# Designing a minibinder against a transposase

The target is a transposase with the sequence: MSRNYKFHNPEGLYFVSFAVVGWLDVFIRNEYKKLMLESLRFCQKAKGLEIHAWCIMSSHVHLVFRSINQQKPELLIGDLKRFTSNAILKAIQENPKESRKEFLLDFFLKEGAKSSNVNKYQFWRHDNKPIELWSNKVISQKINYIHQNPVEEGLVFRAEDYKYSSAVDYSDEKGLLDEIVVFRMYDL

The starting minibinder has the sequence: MRRSRREEELDRKKIEELLYHQDQFYAYVEEFKKHGEDDPREISWQKFVLEAMKEVYENYKRRGILTEEDRREIEERLRKLYEVIYG

A model of the two together, with the target as the first chain:
Amino acid sequence: MSRNYKFHNPEGLYFVSFAVVGWLDVFIRNEYKKLMLESLRFCQKAKGLEIHAWCIMSSHVHLVFRSINQQKPELLIGDLKRFTSNAILKAIQENPKESRKEFLLDFFLKEGAKSSNVNKYQFWRHDNKPIELWSNKVISQKINYIHQNPVEEGLVFRAEDYKYSSAVDYSDEKGLLDEIVVFRMYDL
Amino acid sequence: MRRSRREEELDRKKIEELLYHQDQFYAYVEEFKKHGEDDPREISWQKFVLEAMKEVYENYKRRGILTEEDRREIEERLRKLYEVIYG
């Protein structure tokens, strides 16, 4: 088989980055970030998602994770994207305060129509940009990179001040998600 | 000085893992570039990873565990990675 190098090691620690189609800033509204968090919690409890770091930006999500309980990591990310797509699309349709509703739904419908002429919404881009983090230095540097994204975008002055990431867990405080497996450089 | 059979099997696995990570990393960098992304911090991380792979390769050379074919395969991948990251 022509092989997908992306998730070859089912027990590996992976970085993924997945984005809303068109890079649309759906997550400007915190209620959609909260739906993202609900799905992450569900996958932690029910789908073997072990989270080492996370960050929800306005149009994309960064995640450092391991799939446990022999769940294939690509299927786990697929489930997460399906759960969040369904929940967020429903919330957009039902949110009376969402002024972008017609624009967003039309965009998602147009993106879905590119695939097999099926009239369905496409919320996420298809790619996940996976990379296995194979050494302690590589892991540490990528986790720092994702925690610094809100600082570099001017949302906060310090990474740990951003509520919608795991940076606060790495500062020995409790973040919005329980059960973050904090990576320490010398944990071997 | 002779490596045991178990040590030889573990060394073979390490070499194959390096080759795998080189191929996966190349695909990752191509995907990044396909989207027109030019975040200098991501590019700096990519350069860091390339240097980490060079350090692993130098370690394996010093330990004398590489065949001539292994060295050729690893170096070709390092060259391709350099070109895609720095080009």

All structures and binding effects described here, however plausible, are computed predictions rather than measurements.

## The start of the second helix

The first candidate makes the replacement R41Q in the binder's second helix, where arginine rests against the target's Y145 and E152. The modelled interaction gets stronger, and this candidate becomes the running best. Glutamine keeps both neighbours. Elsewhere, the binder's V56 meets target W134, while its Y20 and D23 leave target Y5. These contacts do not clearly explain the gain.

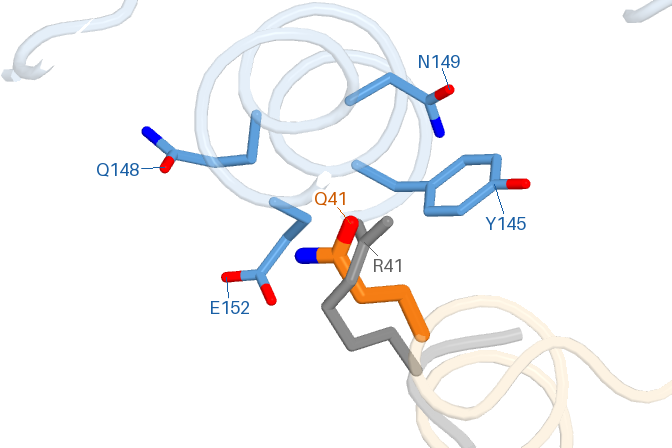
R41Q beside target Y145, Q148, N149 and E152, with the old side chain gray, the new one orange and target residues blue. Here and below, any dashes link polar atoms that lie close in one sampled model; the text counts only contacts that most of the models share.

Next door, E42A replaces a glutamate that forms a salt bridge with target K142 and leans on Y145. The change is predicted to be very harmful, and no reliable bound arrangement emerges. Alanine has neither the charge nor the reach of glutamate, so the salt bridge, the packing or both probably help anchor the binder.

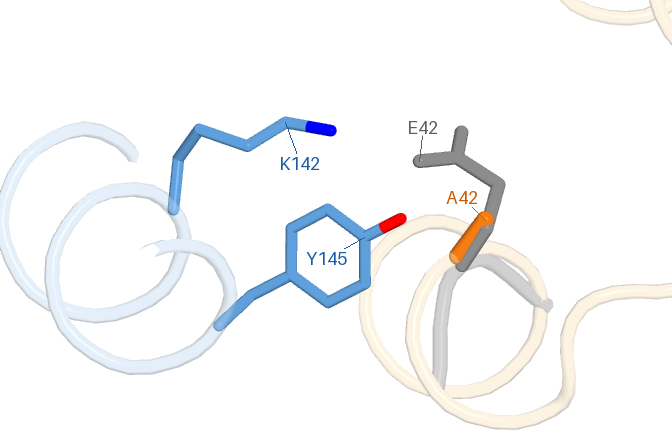
E42A overlaid on the earlier design's pose, near target K142 and Y145.

## The first helix and its neighbours

F25W enlarges a first-helix residue that only grazes target I131. The modelled interaction gets much weaker. Tryptophan sits more fully against I131, but the hydrogen bond from binder Y28 to target K142 disappears. The larger ring may gain its contact at the cost of shifting a more valuable neighbour.

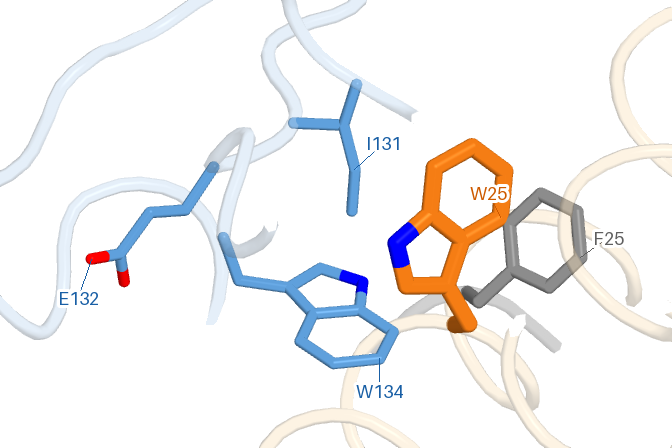
F25W with target I131, E132 and W134.

The next candidate combines Y20Q, Q24M and Q41D. Binder Y20 lies against target H8, binder Q24 brushes target Y5, K6 and I131, and binder Q41 contacts target Y145 and E152. The combination is computed to be highly unfavorable, leaving the binder's placement uncertain. An aspartate near E152 could be repelled by its negative charge, but no single replacement can be blamed.

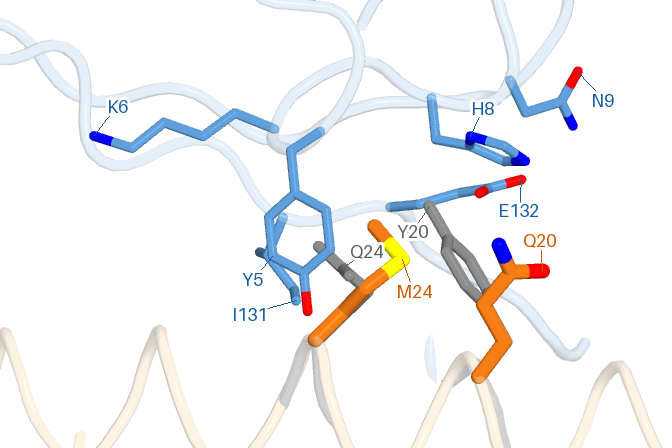
Q24M and Y20Q overlaid on the earlier pose, near target Y5, K6, H8 and I131.

Q24L, E37A and E42L replace polar side chains with nonpolar ones. Besides the light contacts of Q24, they involve the binder's loop residue E37, which touches target W23 and pairs with K129, and its E42, the partner of target K142 and Y145. Together they are predicted to be very harmful, with no dependable model of the complex. Removing salt bridges to the target's lysines is a likely cause, consistent with E42A.

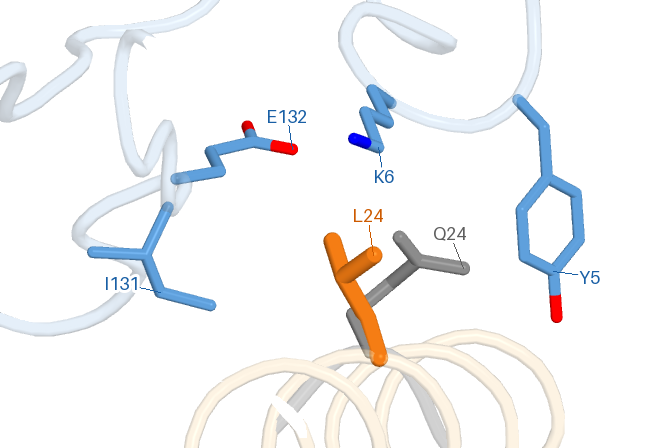
Q24L overlaid on the earlier pose, near target Y5, K6, I131 and E132.

## The contact faces of both helices

H21L and W45Y alter both helices. Binder H21 rests on target E132 and W134. Binder W45 nestles among target L133, V138, Q141 and K142 and makes a hydrogen bond to the V138 backbone. The modelled interaction becomes far weaker, and the binder has no convincing position. Tyrosine may be unable to match tryptophan's broad surface and bonding geometry, although H21L could also be responsible.

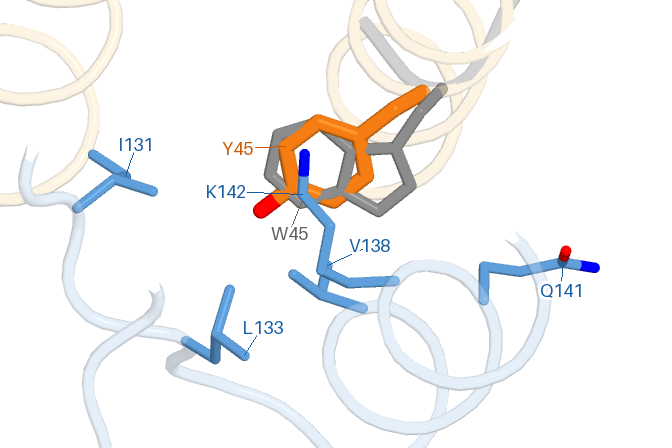
W45Y overlaid on the earlier pose, among target L133, V138, Q141 and K142.

Another candidate pairs E31V, at a first-helix position with no lasting target contact, with A52V, where a second-helix alanine touches target W134. The pair is computed to be favorable and joins Q41 in the running best. Valine 52 keeps W134 and also reaches target K137 and V138. Binder V31 skims target D127 and K129, binder F32 meets K129, and binder V56 leaves W134. Better filling of the space around position 52 is a plausible explanation, though neither replacement is tested alone.

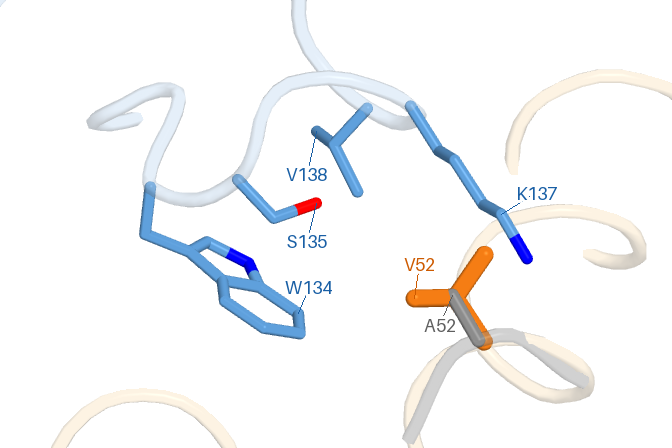
A52V with target W134, S135, K137 and V138.

Y20S and E55Y change the tyrosine lying against target H8 and a second-helix glutamate that forms a salt bridge with target K137. The modelled interaction gets weaker. Serine hardly reaches H8, and the new tyrosine finds no steady partner. Binder V52 also loses K137, although binder V31 settles against target K129. The cost could come from the lost ring packing, the lost charge pair or both.

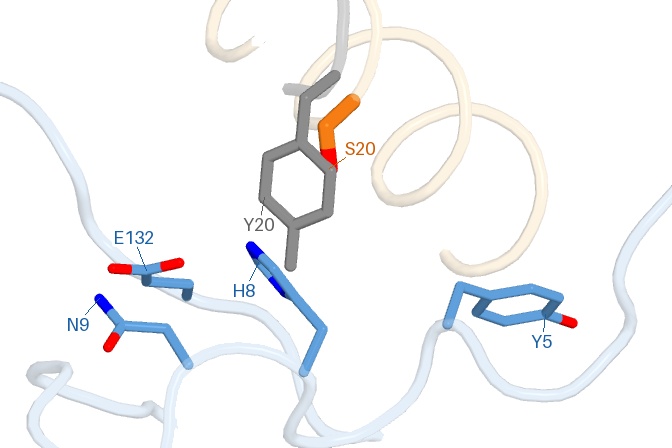
Y20S with target Y5, H8, N9 and E132.

## Ring side chains along the first helix

Y20Q returns, now with Y28V. While binder Y20 touches target H8, binder Y28 spreads over target K129, P130 and I131 and makes a hydrogen bond to K142. This candidate is computed to be strongly unfavorable and yields no trustworthy complex. Valine lacks both the ring and the hydroxyl of Y28, which may matter, but its effect cannot be separated from that of Y20Q.

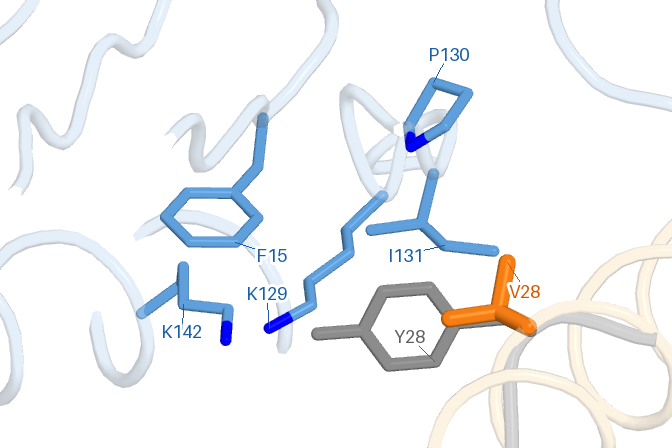
Y28V overlaid on the earlier pose, near target K129, P130, I131 and K142.

H35R replaces a histidine in light contact with target R125 and D127. It is predicted to be harmful. Arginine forms a salt bridge with D127 but also brings its positive charge close to R125. In addition, binder Y28 loses its bond to target K142, and binder F32 leaves target K129. Repulsion and these losses appear to outweigh the new pairing.

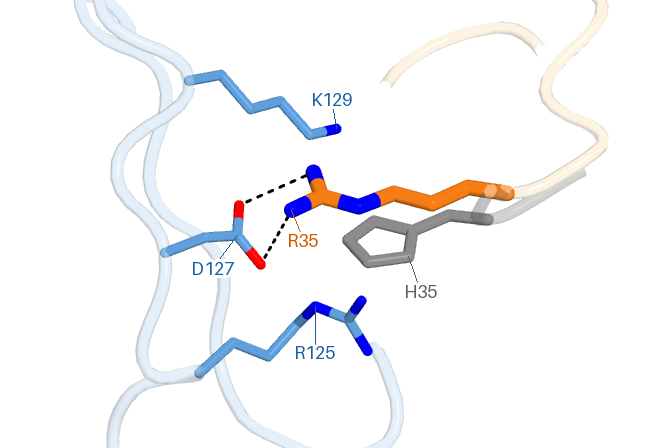
H35R with target R125, D127 and K129.

H21L now appears alone, changing the histidine that rests on target E132 and W134. The modelled interaction gets much weaker. Leucine retains only W134, and the bond from binder Y28 to target K142 is lost again. New contacts from binder Y20 and Q24 to the target's Y5–K6 segment do not compensate. A flat, polar ring probably suits a site between an acid and an aromatic residue better than leucine does.

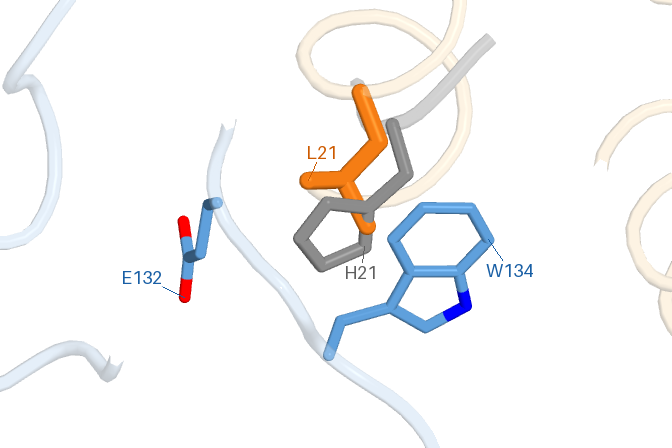
H21L with target E132 and W134.

## Along the target's helix

S44R and F48Y both lie in the binder's second helix. The serine makes a hydrogen bond to target Y145, and the phenylalanine lies along target K137 and Q141. The pair is predicted to be severely harmful, and the binder cannot be placed with confidence. Arginine's bulk or the added hydroxyl might disturb the fit, but the cause remains unresolved.

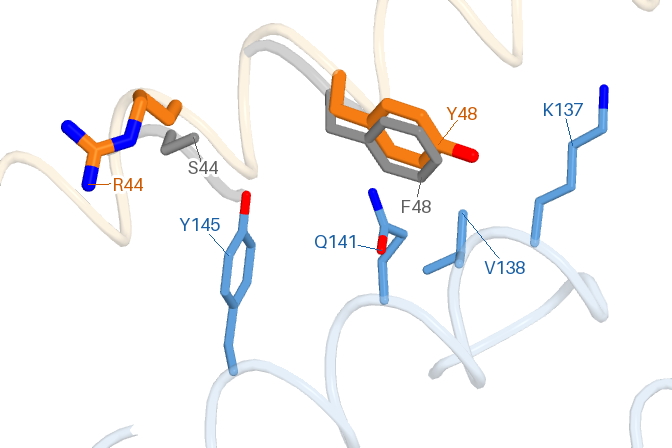
F48Y and S44R with target K137, V138, Q141 and Y145.

The next candidate carries V31E, Q41L and S44K. In the running best, V31 skims target D127 and K129, binder Q41 touches target E152, and binder S44 bonds to target Y145. The set is predicted to be helpful, and all three enter the running best, restoring the original glutamate at position 31.

Leucine lies against target Y145, Q148 and E152, whereas binder E31 and K44 have no steady target contact. Binder D39 and E42 gain contacts with Y145 as binder W45 loses one, and binder E37 meets target W23 as binder F32 leaves target K129. Leucine's packing is a reasonable explanation, though this candidate does not isolate it. The serine's hydrogen bond seems dispensable here.

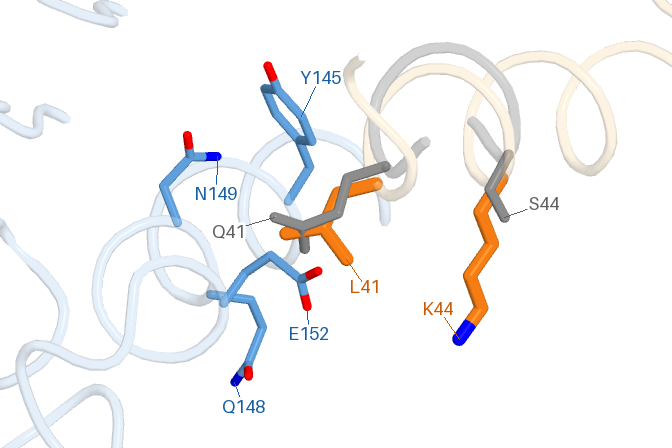
Q41L and S44K with target Y145, Q148, N149 and E152.

V49I adds one carbon to a side chain that sits against target V138. The replacement is computed to be highly unfavorable. Isoleucine still touches V138, but binder W45 loses its hydrogen bond to that residue's backbone, and binder V52 loses contact with it too. Binder Y20, D23 and Q24 gain contacts with target Y5. This suggests a snug site where even a little extra bulk tilts the binder.

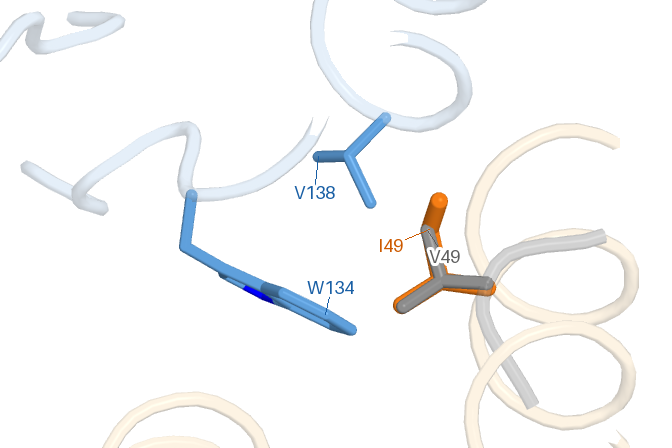
V49I with target W134 and V138.

L41R restores the starting arginine in place of the leucine that contacts target Y145, Q148 and E152. The modelled interaction gets far weaker. Arginine keeps Y145 and E152 and adds a hydrogen bond to target N149 and a salt bridge to E153. However, binder E37 leaves target W23, and binder W45 loses its backbone bond to target V138. As R41Q also suggests, the long, charged side chain may seat the binder less well, despite its attractive local contacts.

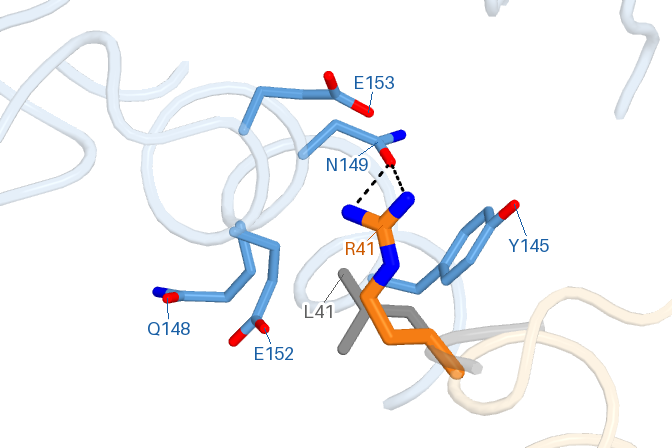
L41R with target Y145, Q148, N149, E152 and E153.

## Around the target's lysines

Y28S, E42L and E55Q each change a lysine partner. Binder Y28 covers target K129 and I131 and bonds to K142, binder E42 pairs with K142 and touches target Y145, and binder E55 pairs with target K137. The combination is predicted to be very harmful, with no credible bound arrangement. Losing the ring and both negative charges probably removes too much support, though the individual contributions are unknown.

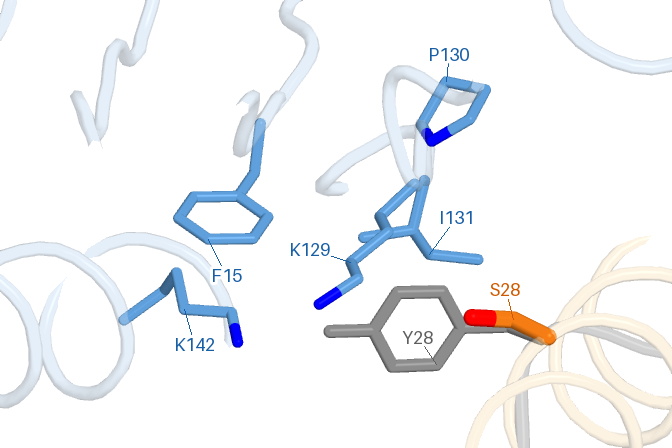
Y28S overlaid on the earlier pose, near target K129, P130, I131 and K142.

## The whole interface

The best design overall carries R41L, S44K and A52V relative to the start. Its modelled interaction is much stronger, and its interface is predicted with confidence.

Its sequence is: MRRSRREEELDRKKIEELLYHQDQFYAYVEEFKKHGEDDPLEIKWQKFVLEVMKEVYENYKRRGILTEEDRREIEERLRKLYEVIYG

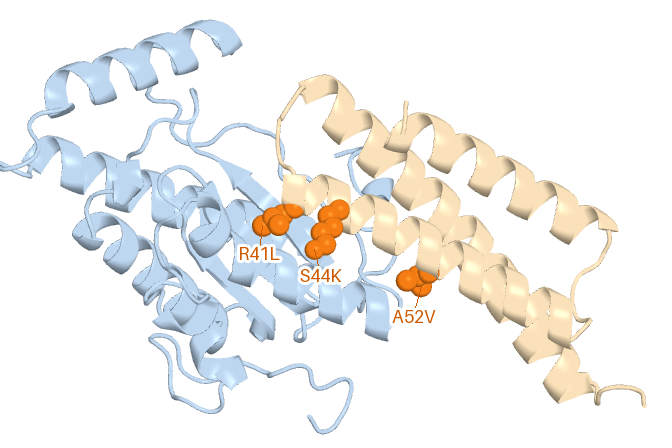
The final complex, with the target pale blue, the binder pale orange and side chains that differ from the start as orange spheres.

The predictions favor a closely fitted nonpolar face on the binder's second helix. W45, F48, V49, V52 and M53 together cover the target's surface from L133 to K142. Position 49 prefers valine to isoleucine, and position 41 prefers leucine to arginine against target Y145, Q148 and E152. On the first helix, the favored design keeps rings: Y20 against target H8, H21 against target E132 and W134, and Y28 against target K129 and I131.

Around this core, the predictions favor acidic side chains. Binder E37, E42 and E55 pair with target K129, K142 and K137 respectively, and binder D39 bonds to target Y145. Of these, only E42 is tested alone.

They disfavor stripping away those acids, adding bulk at binder positions 25 or 49, and placing arginine at 35 or 41. Hydrogen bonds from binder Y28 to target K142 and from binder W45 to the target's V138 backbone appear worth protecting, since candidates that lose either have weaker modelled interactions even when they gain contacts elsewhere.